Target, bacterial cytidine deaminase (possibly one domain of it): MLINDKVLLQMANDARKNAYCPYSKFPVGAALLCSDGAVFTGVNVENAVNGLSICAERTAIFKAISEGHHDFVKLAVSCASDACRPCGACRQVIFEHAPEIEILMGNPDGSFVRTTIRDLLPEAFERPG
Starting binder, a nanobody: QVQLQESGGGLEQPGGSLRLSCATSGVDASIYLTGWYRQAPGKQRELVATFVLDDEKLYADFVEGRFTISRDNAKNTVYLQMNGLRPEDTAVYYCHALLYRKGSGPYRPYWGQGTQVTVSS

Predicted complex (target, then binder):
């Protein structure tokens, strides 16, 4: 039994208020729904060294994994852009841990575009074997 | 231990009214969501109405202004006033809460046992 898509996106939107983004000034929030109904949220946490910055999606996924959750069914992402899209690095991390996940890419008005990680990252890198 | 107990379901005629209540107990965390879902036979459970934190309310589009969510925090009770009932509102209505602890892991869902609402044509 799983929460509604609008609610999951609302959770992502509410979370982005906690973003640490002094360099980009572009807060992003994410909400990750697990198969047991648990939800982990994440926000972008920037660093002066750009390579050390962590996106909202990775923040949520890493929290979930560190607490022993591994079965992810849906991910909502909220920001000021239409169809708020994960970046390429985040797409690879999402694919690693949840290759069948649905993604809700939020619009500023609270609507969203639904997609899958396979659509966002076709022919994703996988190690042989 | 978190418990949600629904009451107020029953049989009603089209255009009629029912008021659902959900009493919560055993809550030792913060409430992020509290509200109502429903599940008709052969369908997936769907949102009807929910509070988000203290003041925000979200309603499903099919509610069309006919239902009103309210609560009495002193009694730890959430209500769903259902007016203008239609046969398609026939379903089991579940109380739902999503709880969290500040600075802690996940938001966790809790469900009541459900209460049957039947609207006969």

Cytidine deaminase converts cytidine to uridine. Every structure and every verdict on binding described here was computed, not measured in a laboratory. Residues are numbered sequentially along each chain, not by an antibody scheme.

The site on the target combined three surfaces. The N-terminal segment, Met1 to Asn4, led into a helix presenting Lys6, Val7, Gln10, Met11 and Asp14. Beside it ran a strand, Gly37 to Thr41, and beyond that lay Lys63 and Glu67 of a second helix, followed by His69. The site was therefore largely nonpolar at its center, with charged residues around it.

In the starting model, the binder's CDR3 covered the strand. Tyr107 packed against Met11, Val39 and Thr41 and paired backbone to backbone with Val39; Pro106 lay on Ala38 and Phe40, Pro109 on Gly37, and Leu98 on Met11. In CDR1, Tyr32 contacted Met11 and hydrogen-bonded to Asp14, while Leu33 met Val7. Framework residues Tyr37, Arg45, Leu47 and Trp111 held the N-terminal segment.

The first mutant carried L98D in CDR3, and its predicted binding was greatly reduced. Leu98 had packed on the target's Met11. With aspartate there, the model no longer settled on a reliable placement, so no new contacts could be read. A likely reason is that a negative charge was a poor partner for the nonpolar Met11. The starting design remained the incumbent.

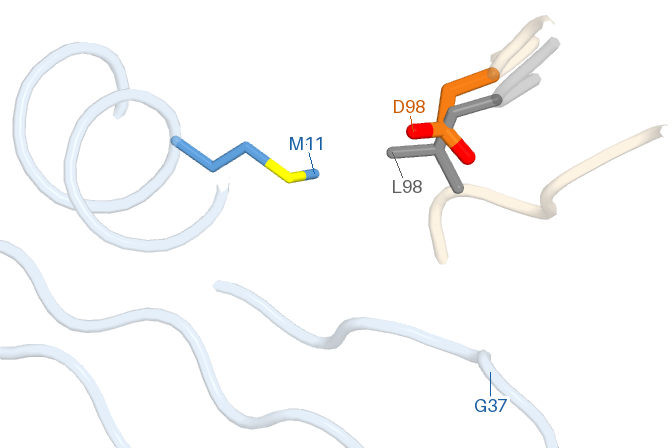
L98D in close-up, with the old side chain in gray, the new one in orange and target residues Met11 and Gly37 in blue. Throughout, dashed lines are the polar contacts of just the one model drawn; the discussion ignores those that don't recur across predictions.

The next mutant, P106M, also altered CDR3, and the calculation favored it. Pro106 had touched the target's Ala38 and Phe40; Met106 kept only Phe40, while the neighboring Gly105 gained a backbone-to-backbone hydrogen bond with Thr41. Methionine's long, nonpolar side chain probably suited the aromatic Phe40. P106M was carried forward as the new incumbent.

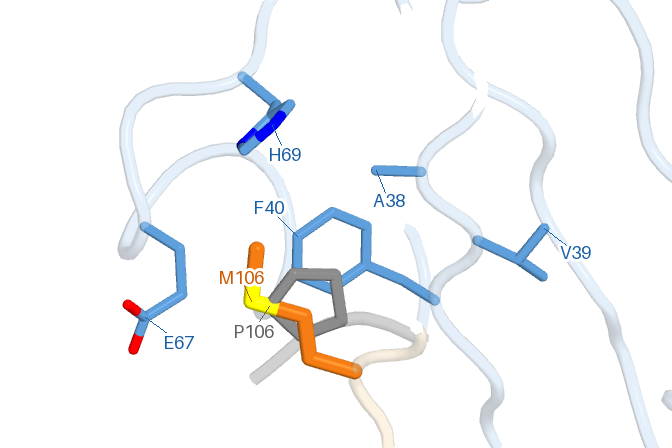
P106M in close-up, near target residues Ala38, Phe40 and His69.

Two mutations were then combined, L58K in CDR2 and Y107T in CDR3. The double mutant scored far below the incumbent and was set aside. Leu58 had made only slight contact with the target's Val7, whereas Tyr107 had covered Met11, Val39 and Thr41 and paired with Val39 through its backbone. No dependable pose remained to show what replaced these contacts. Loss of the aromatic ring may have mattered, but this pair could not separate the two mutations.

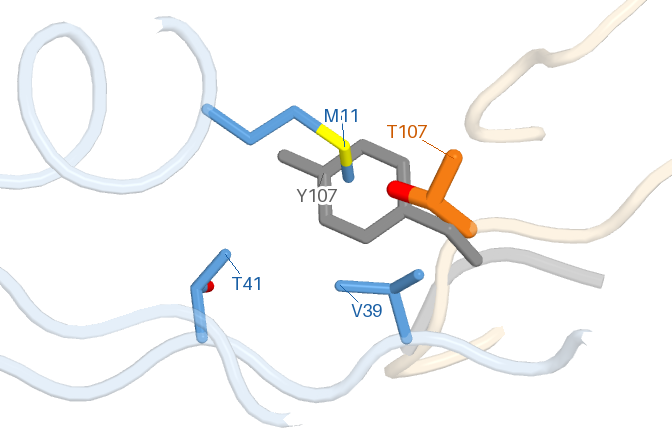
Y107T in close-up, with target residues Met11, Val39 and Thr41.

Another double mutant joined V52I in CDR2 to S104R in CDR3, and its modelled interface improved. Ile52 touched the target's Gln10 as lightly as Val52 had. Ser104 had only grazed Lys63, but Arg104 formed a salt bridge with Glu67, a natural match of opposite charges. Met106 now reached His69, and the Tyr37 side chain hydrogen-bonded to the backbone of Asn4. Against this, Glu56 lost its hydrogen bond to Gln10, Gly105 its backbone bond to Thr41, and Pro109 its contact with Ala38. Both mutations entered the incumbent, their separate contributions unknown.

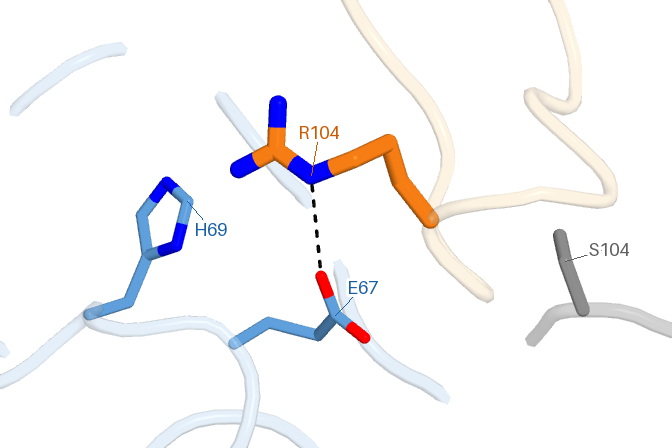
S104R in close-up, with the old binder laid onto the new pose and target residues Glu67 and His69 shown.

In the mutant G105D, predicted binding was essentially unchanged. Gly105 had lightly touched the target's Phe40 and Lys63; Asp105 packed on Lys63 and formed a salt bridge with it. Met106, however, lost its contact with His69, which may have offset the new charge pairing. The incumbent kept Gly105.

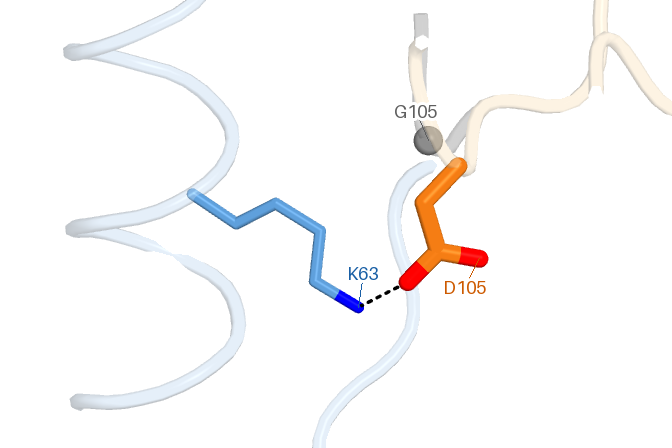
G105D in close-up, beside target residue Lys63.

E56K and L58T, both in CDR2, were tested together and scored level with the incumbent. Glu56 had barely met the target's Gln10, while Lys56 formed a salt bridge with Asp14. Leu58 had lightly touched Asn4, Lys6 and Val7; the smaller, more polar Thr58 held no steady contact. Leu98 gained Ile3, but Leu33 lost Val7. The gain in charge pairing was perhaps balanced by the lost nonpolar contact. Neither mutation was kept.

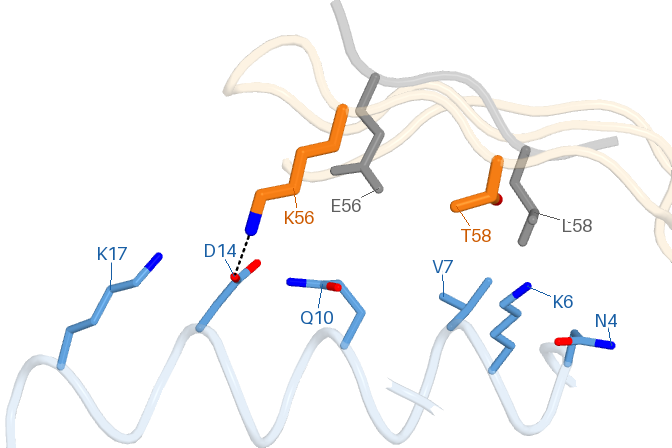
E56K and L58T in close-up, around target residues Lys6, Val7, Gln10 and Asp14.

P109S, near the end of CDR3, left predicted binding about the same. Pro109 had packed on the target's Gly37, whereas Ser109 only brushed Gly37 and Ile3. The small serine apparently cost little despite its weaker contact. Proline stayed in the incumbent.

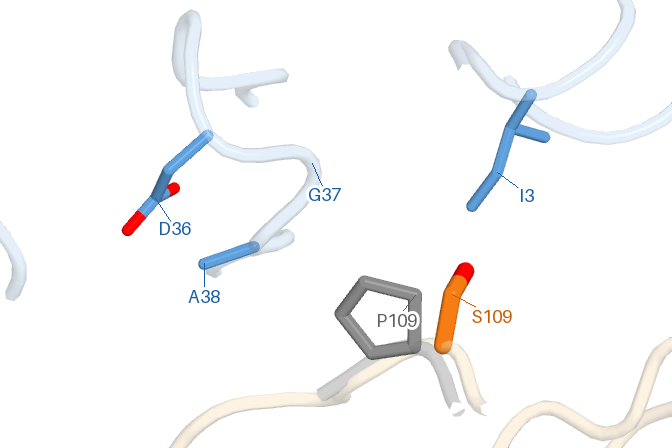
P109S in close-up, near target residues Ile3, Gly37 and Ala38.

The mutant Y107E changed the central CDR3 tyrosine alone, and the calculation strongly disfavored it. The incumbent's Tyr107 packed on the target's Met11, Val39 and Thr41 and paired with Val39 through its backbone. With Glu107, no trustworthy pose emerged. The charged, nonaromatic side chain was probably unsuited to this largely nonpolar patch. Here the loss could be assigned to position 107 itself. The mutation was rejected.

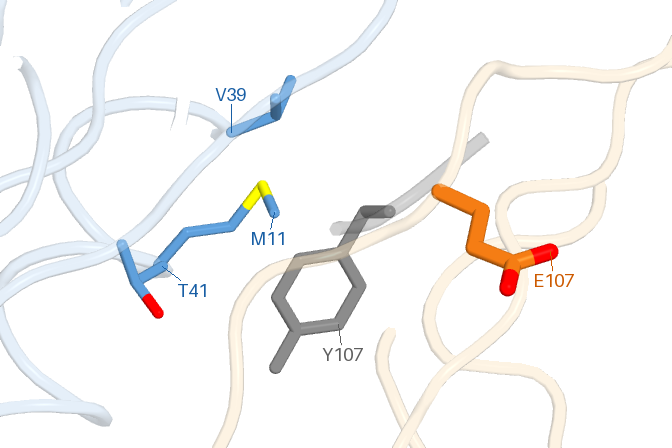
Y107E in close-up, with target residues Met11, Val39 and Thr41.

M106F returned to the CDR3 position facing the target's Phe40, and predicted binding was reduced. Met106 had packed on Phe40 and His69; Phe106 kept both and added Ala38. Yet Tyr107 lost its contact with Thr41, so the bulkier ring may have disturbed its neighbor. More contacts at one position did not mean a better predicted interface. Met106 was retained.

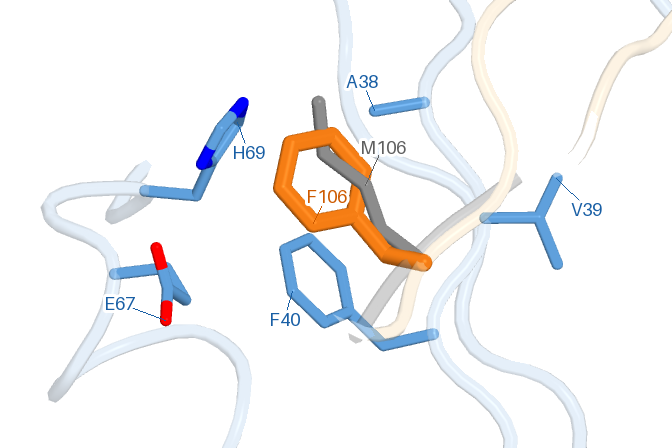
M106F in close-up, near target residues Ala38, Phe40 and His69.

For the CDR1 mutant L33R, the computed result matched the incumbent's. Leu33 had packed on the target's Val7; Arg33 instead formed a salt bridge with Asp14. Tyr37 also gained contact with Asn4, and His96 with Ile3. A charge pair seemingly replaced a nonpolar contact without net benefit. Leu33 stayed.

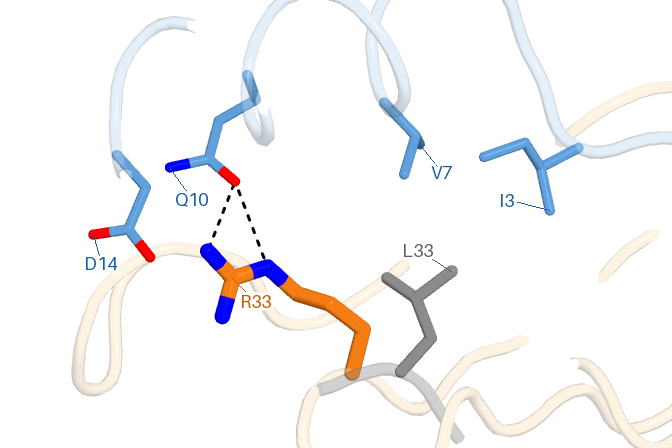
L33R in close-up, between target residues Val7 and Asp14.

P109T placed a different small polar residue at position 109, and it scored below the incumbent. Pro109's packing on the target's Gly37 gave way to light touches on Gly37 and Ile3. Ser109 had shown the same contacts without a loss in predicted binding, so the contacts do not explain why threonine fared worse. Pro109 was kept.

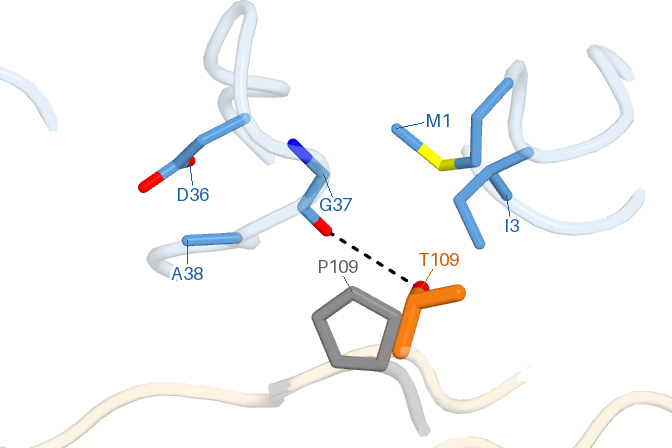
P109T in close-up, near target residues Ile3, Gly37 and Ala38.

R104I and Y107T were next combined in CDR3, and the modelled interface deteriorated badly. Arg104's salt bridge with the target's Glu67 became a light touch from Ile104. Thr107 kept the backbone pairing with Val39 and added a side-chain hydrogen bond to that residue's backbone, but lost the tyrosine's packing on Met11, Val39 and Thr41. Elsewhere, Tyr32 lost its hydrogen bond to Asp14. The result suggests that backbone pairing could not replace the aromatic contacts, although the change at 104 may have contributed. The incumbent stood.

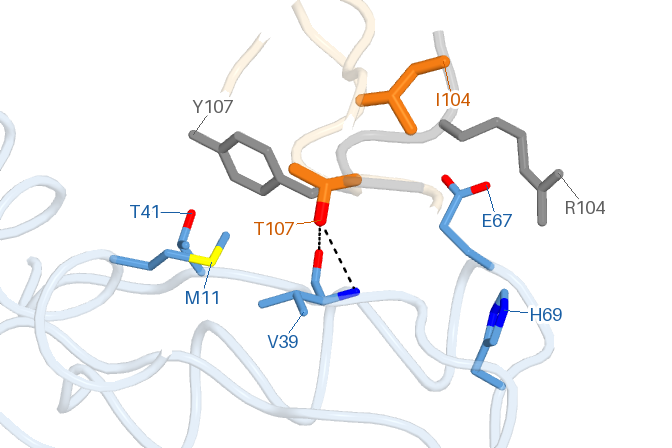
R104I and Y107T in close-up, with target residues Met11, Val39, Thr41 and Glu67.

In CDR2, L53G was computed to be favorable. Leu53 had only grazed the target's Asp14, and Gly53 made no steady contact. Tyr37 gained packing on Asn4 and Leu58 on Lys6, but Leu33 lost Val7, and Glu56 came close to Asp14, which carries the same charge. Removing a nonpolar side chain from beside a charged residue may have helped, though the mixed contacts do not settle the matter. Gly53 joined the incumbent.

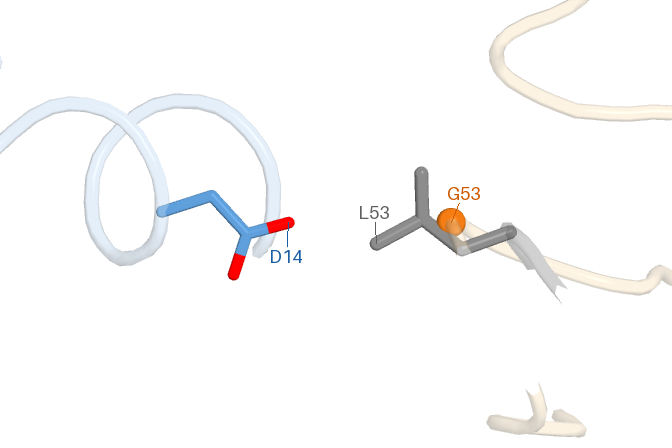
L53G in close-up, beside target residue Asp14.

The double mutant K102R and G103R, in CDR3, was predicted to bind about as well as the incumbent. Lys102 had no steady contact with the target, and neither did Arg102. Gly103 had lightly touched Glu67, and Arg103 did no more. The added positive charge evidently found no firm partner. Neither mutation was adopted.

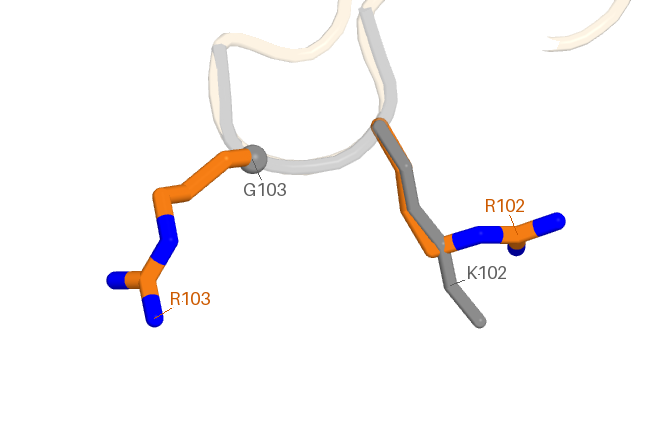
K102R and G103R in close-up, with no target residue near enough to be drawn.

Three mutations came together in the next mutant: S30P in CDR1, E56Q in CDR2 and R101D in CDR3. It scored above the incumbent and replaced it. Positions 30 and 101 had no steady target contact before or after. Glu56 had sat near the target's Asp14, like charge facing like; neutral Gln56 packed on Gln10 instead. Pro109 also regained Ala38. Relief of the charge repulsion is a plausible reason, but the three mutations were not tested separately.

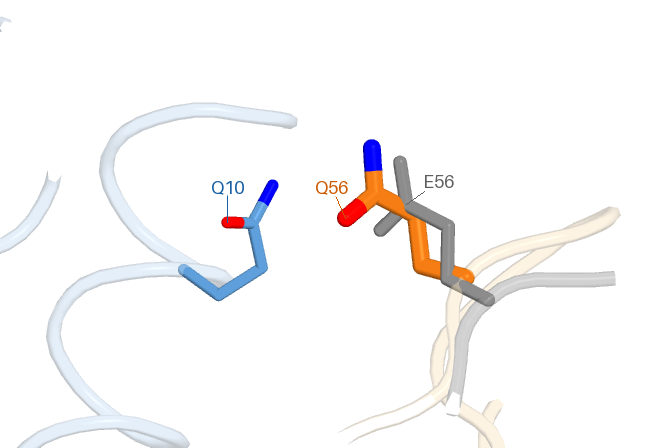
E56Q in close-up, beside target residue Gln10.

H96K, at the start of CDR3, scored far below the incumbent. His96 had lightly touched the target's Ile3, and Lys96 lightly touched both Leu2 and Ile3. The losses lay elsewhere: Tyr37 from Ile3, Arg104 from Glu67 and Pro109 from Ala38. A full positive charge probably sat poorly beside the nonpolar Leu2 and Ile3, though so large a drop is not fully explained by the contacts. His96 remained.

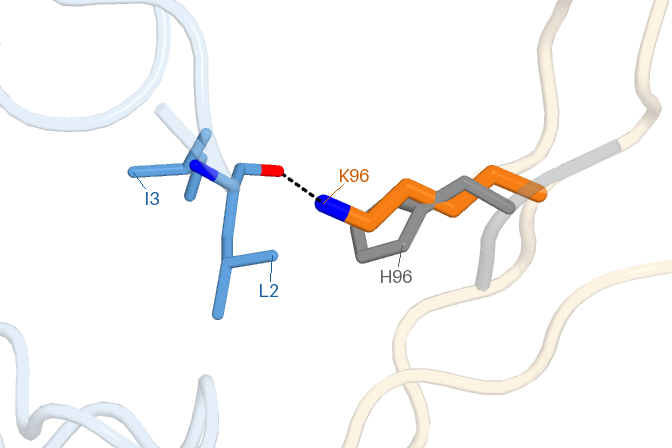
H96K in close-up, near target residues Leu2 and Ile3.

The best design overall was thus the incumbent carrying S30P, V52I, L53G, E56Q, R101D, S104R and P106M. Its predicted binding was far better than the starting design's, and its modelled pose was confident.

Final binder: QVQLQESGGGLEQPGGSLRLSCATSGVDAPIYLTGWYRQAPGKQRELVATFIGDDQKLYADFVEGRFTISRDNAKNTVYLQMNGLRPEDTAVYYCHALLYDKGRGMYRPYWGQGTQVTVSS

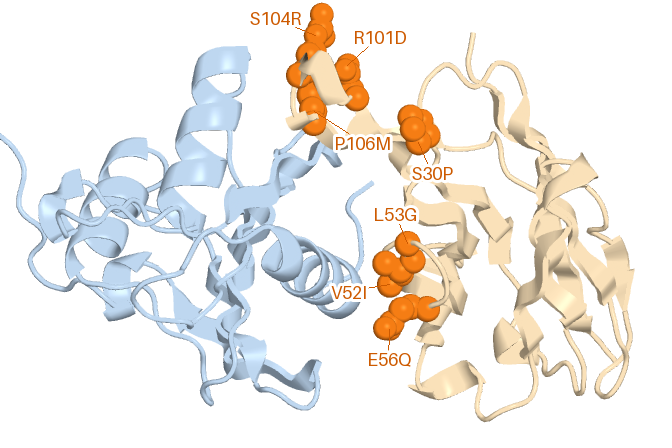
The whole final complex, with the target in pale blue, the binder in pale orange and the side chains that differ from the start as orange spheres.

Taken together, the predictions favored a binder that covers this target's nonpolar center and matches the charges around it. Tyr107 was the clearest anchor: it needs an aromatic side chain over Met11, Val39 and Thr41, since glutamate alone was very damaging and both pairs containing threonine also failed. Position 98 calls for a nonpolar residue on Met11, not aspartate. At 106, flexible methionine was preferred to both proline and phenylalanine against Phe40.

Around the edge, arginine at 104 suits Glu67, although its benefit was seen only alongside V52I. Near Asp14, a negative charge at 56 is best avoided; glutamine was favored there, but only as part of a triple mutant. Glycine was favored at 53, and histidine over lysine at 96. Proline or serine served at 109, while threonine did not. New salt bridges from positions 33 and 105 brought no predicted gain, so an added charge pair should not be assumed to help. Tyr32, Tyr37, Arg45, Leu47 and Trp111 kept their places in the final interface, but were never varied, so their importance is inferred from contacts alone.